# Editing a nanobody against phosphatase NudJ

The target is phosphatase NudJ from Pseudomonadota: MKIERERPYLAIYCIVRNGDKVLMLQRSNTGYADGKWSFPAGHVDEGESLTCAASRELKEETGLDLAQSDWIFRTIMHRRTADRRIIDVFMEATNWQGRPVNTEPYKCSALEFISPANASIELVDYITPVFHSLSENVVENYLEWGWGNNND

The starting nanobody, numbered sequentially along its chain, is: QVQLQESGGGLVQAGGSLRLSCAASGQTFSDYIFGWFRQAPGKEREFVALINWDPDNTYYADSVQGRFTISRDNAETTVYLQMNSLKPEDTAVYYCAAFRSDEDDPSADFKYWGQGTQVTVSS

Folding the sequences together gives this model.
């Protein structure tokens, strides 16, 4: 009998601060969580490192140019959905310049800096604990989502 | 998975019309969101139009609003782009793209792309 190995999807999330606020985008016309807010994010492409993917996705979605050396690790989430397992990696920009612009208005209705302490916005559910942790002194480096009675 | 093949490109005079087709093969056509993008020589690829699973729910780039119409035919598994009042600046390779949203797609990136069809608008 052959033992099958897990082959999770890999996604990158870009945390960009401006003072007390964090850059967020509002989903539109995507068919999933439309109207809800998330970090700029995307899948890691074949042959691409995490920091390369972070720089690429941030540029594609906001126009901001960051070097691969401008990212630090914040959090990894091992996420389970009905039909997939995903490793979500959250990286934070350490140095950035310029003004973010909504470069994909057909699937993003707003791009704004939002306080992680402000609970009035609606978030994509699994990013919620990461977003709110950004207002705290202690950041959890490892989270699980969808594996049982934890925050799913 | 879905595979996409564009057709209908060609040479047309300014003020003319073309209709592009995007034949999709694979499962679950009705669950996909489709878009048209274009790329002129030396420029970045740009968004043209989007149609979601509801054929009445469409979005257009400002540069084509009122001139281009995206539509879909689920029975024929085909997406169309009707291009009217064409201008020389519409000259580009046009790409059909598709995306199937789910709870693990953080950016809703278009994952499936056709090979492109050339549209040339002469003055």

All structures and binding outcomes here are computed rather than measured.

## Trial 1: L50S

Relative to the template (the best design so far, here the starting nanobody), L50S weakens the predicted association with the target. Binder Leu50, in CDR2, lies against target Asn29 and Tyr106, whereas serine only grazes Tyr106. The small, polar side chain probably leaves this surface poorly covered. Leucine stays.

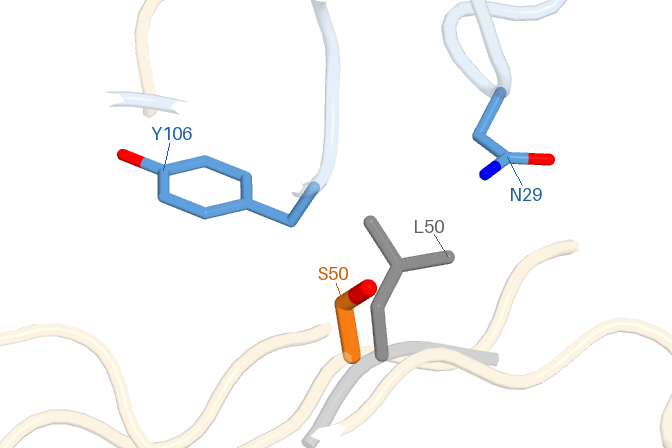
L50S beside target Asn29 and Tyr106, with the old side chain gray, the new one orange and target residues blue. The close-ups each come from a single predicted structure, whose polar contacts are dashed; only those that persist from model to model count as bonds in the text.

## Trial 2: S107R

The binding prediction for S107R is essentially no change. Binder Ser107, in CDR3, hydrogen-bonds to the backbone of target Ala41 and, through its own backbone, to target Lys107. Arginine instead forms salt bridges with target Glu60, Glu61 and Glu104, but brings its positive charge close to Lys107. That repulsion and the lost hydrogen bonds may cancel the gains. The edit is not kept.

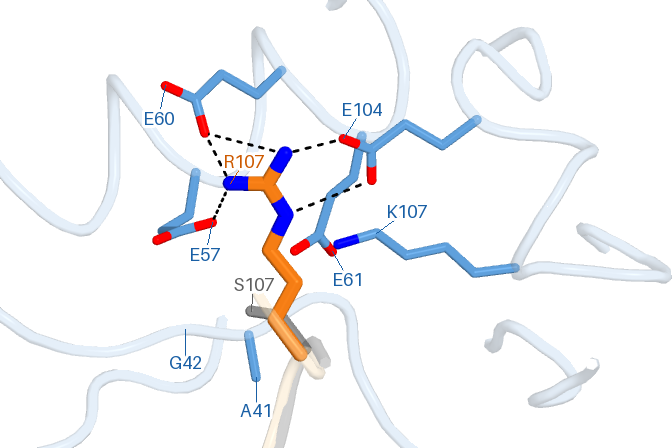
S107R among target Ala41, Glu60, Glu61, Glu104 and Lys107.

## Trial 3: F99T+P106L

In mutant F99T+P106L, predicted target binding is diminished. In the template's CDR3, Phe99 rests on target Thr30, and Pro106 nestles among target Ala11, Tyr13, Ala41, Gly42 and His43. The variant cannot be placed reliably on the target, so its contacts are unknown, and neither edit can be blamed alone. Both are dropped.

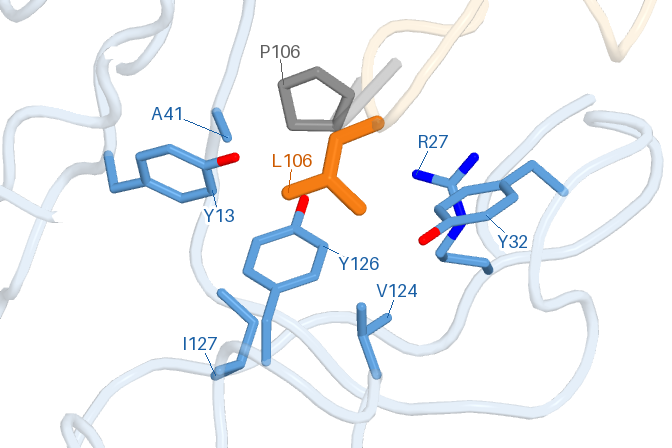
P106L with target Tyr13, Arg27, Ala41 and Tyr126.

## Trial 4: P106S

The P106S variant is predicted to bind the target worse. Besides filling its niche, binder Pro106 makes a backbone hydrogen bond to target Arg27. No dependable pose emerges with serine, but this single edit shows that the proline matters to the prediction. Its ring probably supplies both nonpolar surface and a restraint on the shape of CDR3. Proline remains.

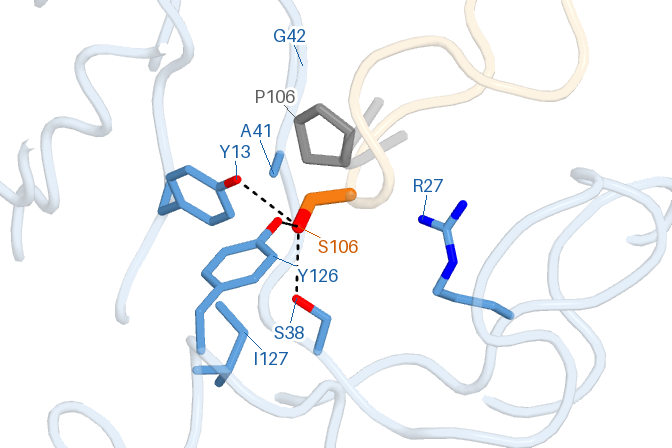
P106S with target Tyr13, Arg27, Ala41 and Gly42.

## Trial 5: Y59H+D105K

Per the model, Y59H+D105K probably impairs recognition of the target severely. Binder Tyr59, in CDR2, covers target Pro105 and Tyr106, while the backbone of binder Asp105, in CDR3, hydrogen-bonds to target Arg27. The variant's placement is uncertain. A smaller ring at 59 or a positive charge near the arginine could each be costly. The template is unchanged.

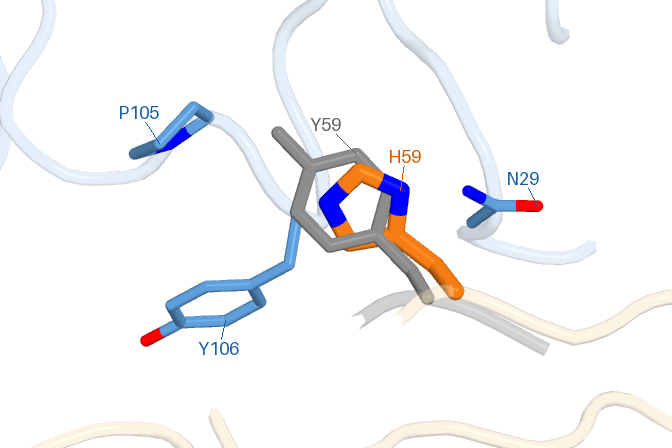
Y59H near target Asn29, Pro105 and Tyr106.

## Trial 6: L50I

Once L50I is made, the modelled interaction with the target is badly undermined. Isoleucine matches leucine in size but branches closer to the backbone, which may spoil the fit against target Asn29 and Tyr106. Without a trustworthy pose, contacts cannot explain so large a loss. Hydrophobicity alone appears insufficient here, and binder Leu50 is retained.

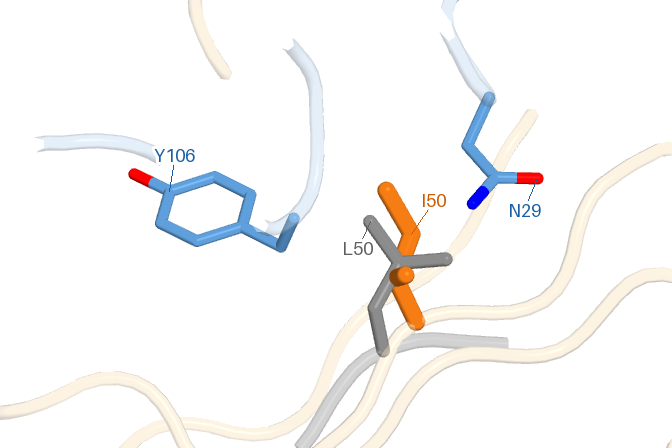
L50I beside target Asn29 and Tyr106.

## Trial 7: D102Q+D104G

Relative to the template, D102Q+D104G greatly strengthens the predicted association. Both CDR3 aspartates originally form salt bridges with target Arg84, and binder Asp104 also touches target Ile86. Now binder Gln102 lies along Arg84 and hydrogen-bonds to target Asp83, while the backbone of binder Gly104 bonds to target Tyr32 and Arg79.

Target Arg84 finds a new salt-bridge partner in binder Asp105 and also bonds to the backbone of binder Glu103. Glycine may let the loop settle closer, and thinning a run of acidic residues may ease repulsion within it, although the edits are not tested separately. This variant becomes the template.

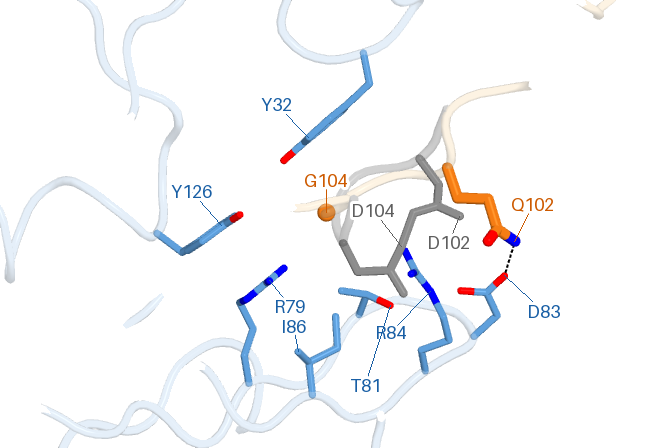
D102Q+D104G with target Tyr32, Arg79, Asp83, Arg84 and Ile86.

## Trial 8: W53L

The binding prediction for W53L is a gain. Binder Trp53, in CDR2, leans on target Thr30 and Gly31, whereas leucine makes no lasting contact, so its own interactions do not explain the result. Elsewhere, binder Ser101 gains a hydrogen bond to the backbone of target Gly31 and framework Phe37 meets target Tyr106, though other contacts lapse. Removing the bulky ring may help its neighbours settle. Leu53 joins the template.

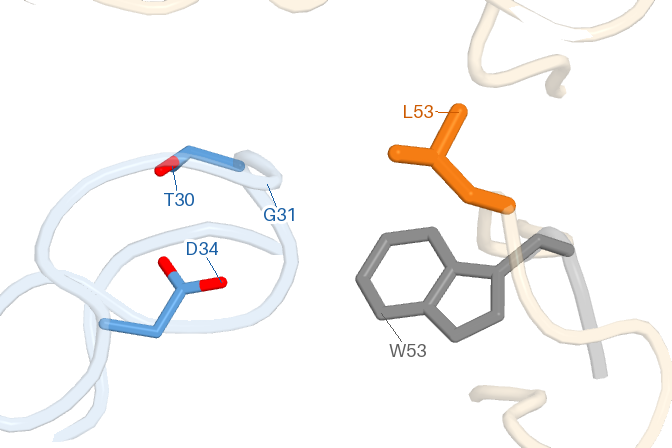
W53L near target Thr30, Gly31 and Asp34.

## Trial 9: N57S

In mutant N57S, predicted target binding is about preserved. Binder residue 57, in CDR2, only brushes target Asn29 as either asparagine or serine. Exchanging small polar side chains at the rim of the interface seems to matter little. The template keeps asparagine.

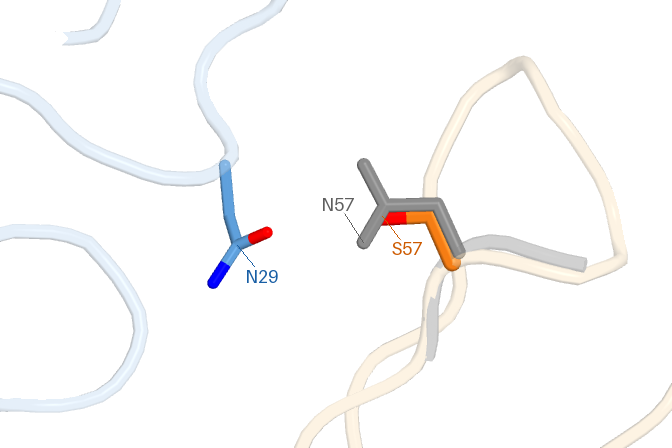
N57S beside target Asn29.

## Trial 10: I33L+E103Y

The I33L+E103Y variant is expected to bind the target worse. In CDR1, Leu33 touches target Thr30 as isoleucine does. In CDR3, Tyr103 keeps the glutamate's contact with target Tyr32 but lacks its backbone hydrogen bond to target Arg84, and binder Asp105 loses a bond to target His43. These losses suggest a shifted loop, though either edit could be responsible. Neither is kept.

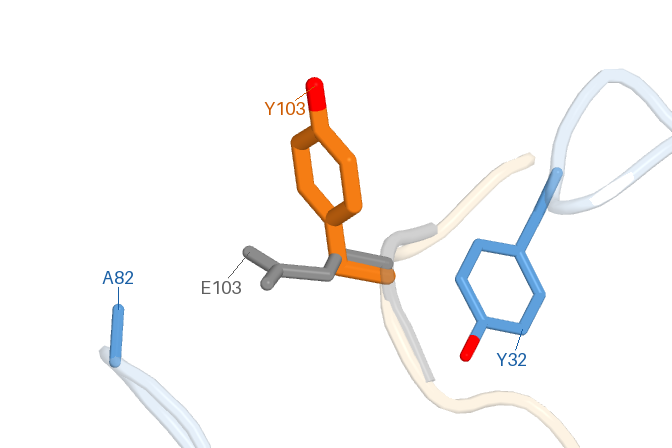
E103Y with target Tyr32 and Ala82.

## Trial 11: F99H+S101T+A108G+D109Q

Per the model, F99H+S101T+A108G+D109Q probably enhances recognition of the target. All these edits lie in CDR3. Binder Asp109 pairs with target Lys107 but sits near the like charges of target Glu57 and Glu61. Neutral Gln109 gives up the salt bridge, rests on target Gly42, and hydrogen-bonds to Glu57 and the backbone of target His43.

Binder His99 replaces phenylalanine's packing against target Thr30 with a hydrogen bond to that residue's backbone. Binder Thr101 trades serine's hydrogen bonds for contact with target Gly31, and binder Gly108 largely releases alanine's hold on target Thr30 and Lys107. Binder Asp105 also switches its salt bridge from target Arg84 to Arg27. Relief of repulsion at 109 is a plausible contributor, but no edit is isolated. The whole set enters the template.

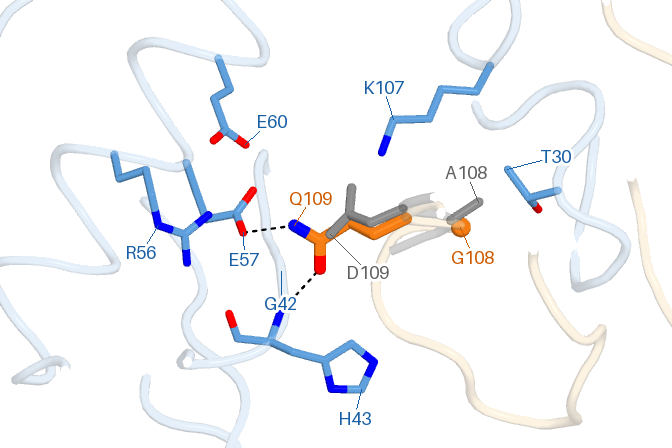
A108G+D109Q with target Thr30, Gly42, His43, Glu57 and Lys107.

## Trial 12: G104Q+S107Y

Once G104Q+S107Y is made, the computed interaction is sharply undermined. In the template, the backbones of Gly104 and Ser107 hydrogen-bond to target Arg79 and Lys107, respectively. Those bonds disappear as glutamine contacts target Tyr32 and Thr81, and tyrosine contacts target Leu25, Glu61, Lys107 and Cys108. Binder Phe110 also leaves target Tyr106. The added bulk probably displaces the loop, and both edits are discarded.

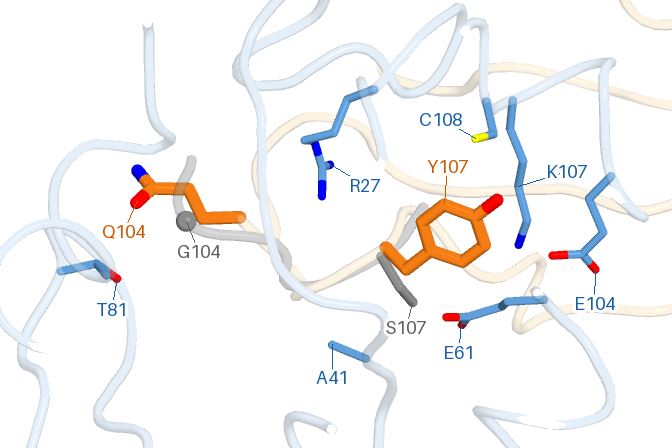
G104Q+S107Y with target Glu61, Thr81, Lys107 and Cys108.

## Trial 13: N57L+G104L+D105N+P106S

Relative to the template, N57L+G104L+D105N+P106S greatly weakens the predicted association. Binder Asn57 is peripheral, but the other edits replace the glycine bonded to target Arg79, the charge paired with target Arg27, and the proline seated against target Ala11, Tyr13 and His43. The new contacts cannot be read with confidence. P106S, unfavorable alone in an earlier template, may contribute. The template stands.

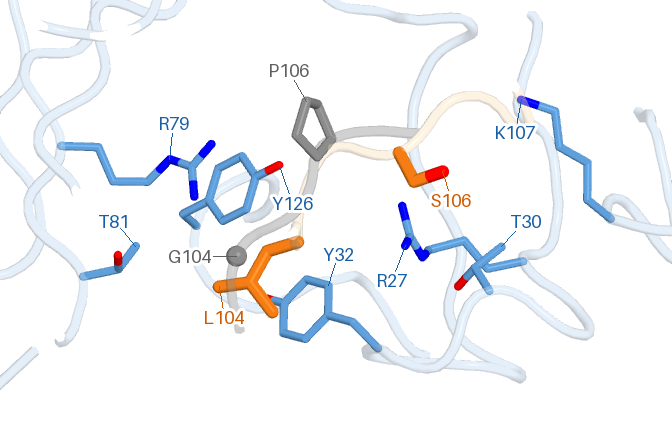
G104L+P106S, laid onto the template's pose, near target Arg27, Tyr32 and Arg79.

## Trial 14: Y59H+D105W+P106L+F110I

The binding prediction for Y59H+D105W+P106L+F110I is a large loss. Binder Tyr59 and Phe110 both press against target Tyr106, and both become smaller. Meanwhile, bulkier nonpolar residues replace binder Asp105 and Pro106, which hold target Arg27. Either patch could suffer, and no convincing pose is available to distinguish them. None of the edits is carried forward.

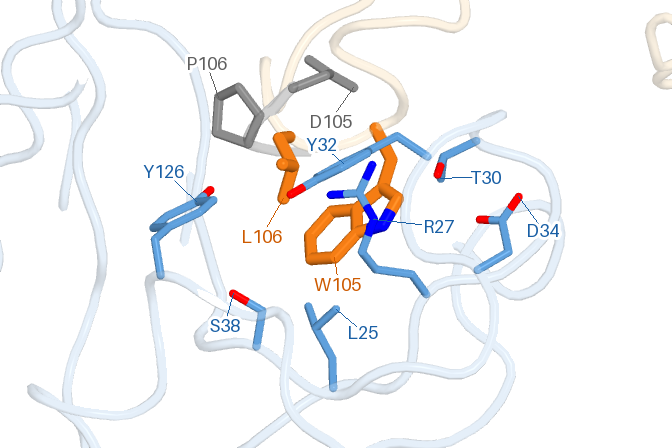
D105W+P106L, laid onto the template's pose, near target Arg27, Tyr32 and Tyr126.

## Trial 15: G104T+D105Y

In mutant G104T+D105Y, predicted target binding is greatly diminished. Binder Thr104 loses glycine's backbone bond to target Arg79 and only skims target His43. Binder Tyr105 lies against target Arg27, Tyr32 and Tyr126 and hydrogen-bonds to His43 and Tyr126, but cannot reproduce aspartate's salt bridge with Arg27. The new contacts apparently do not repay the lost polar anchors, and the pair is dropped.

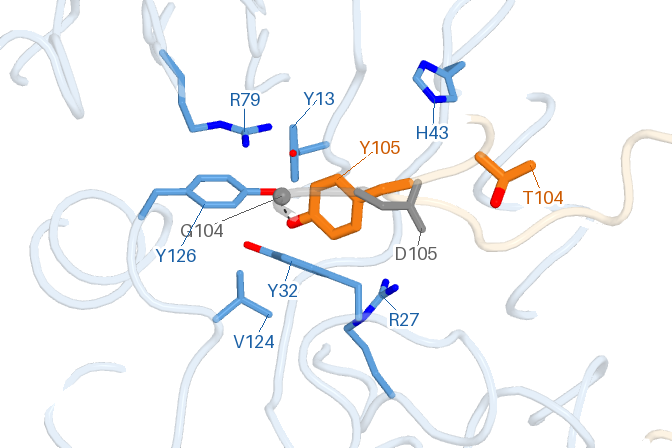
G104T+D105Y with target Arg27, Tyr32, His43, Arg79 and Tyr126.

## Trial 16: I33R+Q102K+D105P+G108H

The I33R+Q102K+D105P+G108H variant is predicted to bind far worse. In the template, Ile33 touches target Thr30, Gln102 bonds to target Arg84, Asp105 pairs with target Arg27, and Gly108 sits lightly by Arg27, Thr30 and target Lys107. The variant has no well-defined placement. Adding positive charge and bulk while removing an acid plausibly suits this basic surface poorly. The template is retained.

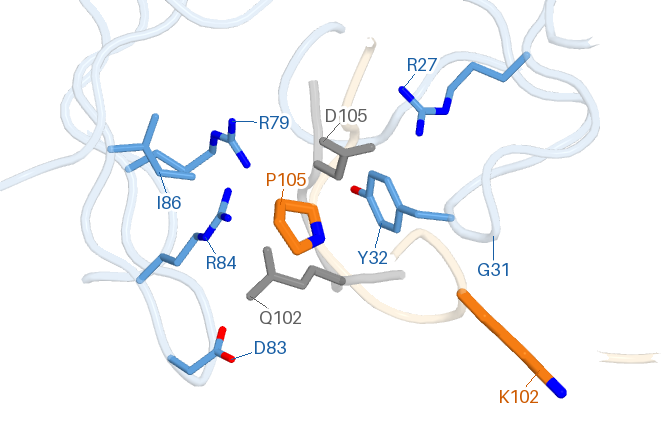
Q102K+D105P, laid onto the template's pose, near target Arg27, Arg79, Asp83 and Arg84.

## Trial 17: L50F+E103F

Per the model, L50F+E103F probably impairs recognition by a wide margin. Binder Leu50 fits against target Asn29 and Tyr106, whereas binder Glu103 now makes only glancing contact with target Tyr32, Thr81 and Ala82. The variant's pose is unresolved. Earlier losses at position 50 make a misfitting ring there a reasonable suspect, but E103F may also contribute. Neither is adopted.

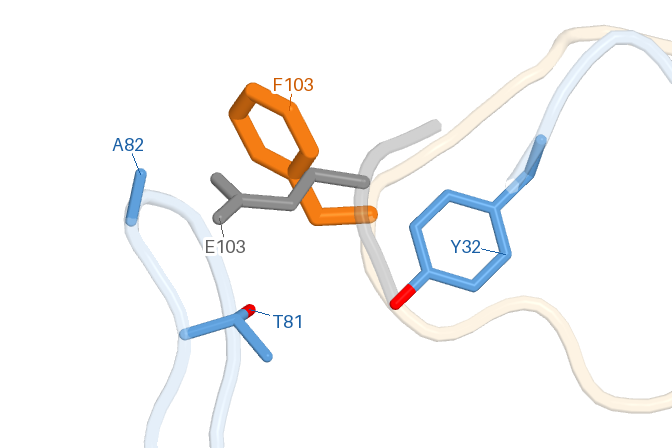
E103F near target Tyr32, Thr81 and Ala82.

## The final design: W53L+F99H+S101T+D102Q+D104G+A108G+D109Q

The best design is the template from trial 11, which also carries the edits of trials 7 and 8. It is predicted to bind far better than the starting nanobody, and its interface is modelled with confidence.

Its sequence is: QVQLQESGGGLVQAGGSLRLSCAASGQTFSDYIFGWFRQAPGKEREFVALINLDPDNTYYADSVQGRFTISRDNAETTVYLQMNSLKPEDTAVYYCAAHRTQEGDPSGQFKYWGQGTQVTVSS

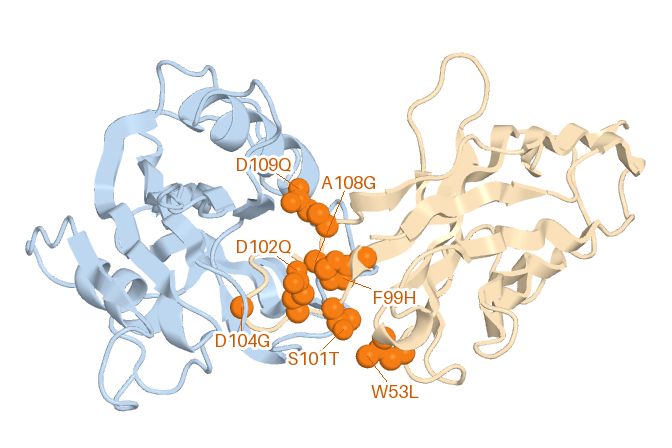
The final complex, with the target pale blue, the binder pale orange and side chains that differ from the start as orange spheres.

## What NudJ wants from a binder

The predictions favor a CDR3 with compact side chains at its centre and a backbone free to hydrogen-bond. Binder Gly104 bonds to target Arg79, acidic Asp105 pairs with target Arg27, and Pro106 fits against target Ala11, Tyr13 and His43. Of these, only the proline is tested alone. On either side, the favored design has neutral hydrogen-bonding residues: His99 at target Thr30, Gln102 at target Arg84, and Gln109 at target His43 and Glu57.

A second patch surrounds target Tyr106 with binder Phe37, Phe47, Leu50, Tyr59 and Phe110. Here the predictions favor keeping the aromatic residues, with leucine specifically at 50. On the periphery, they prefer leucine to tryptophan at binder position 53 and tolerate serine at 57.

The changes to avoid, according to the predictions, are replacing binder Leu50 or Pro106 and combinations that enlarge Gly104 or remove the charge of Asp105. Added contacts alone are a poor guide, since neither new salt bridges nor new aromatic packing improves predicted binding in the trials where existing backbone hydrogen bonds are given up for them.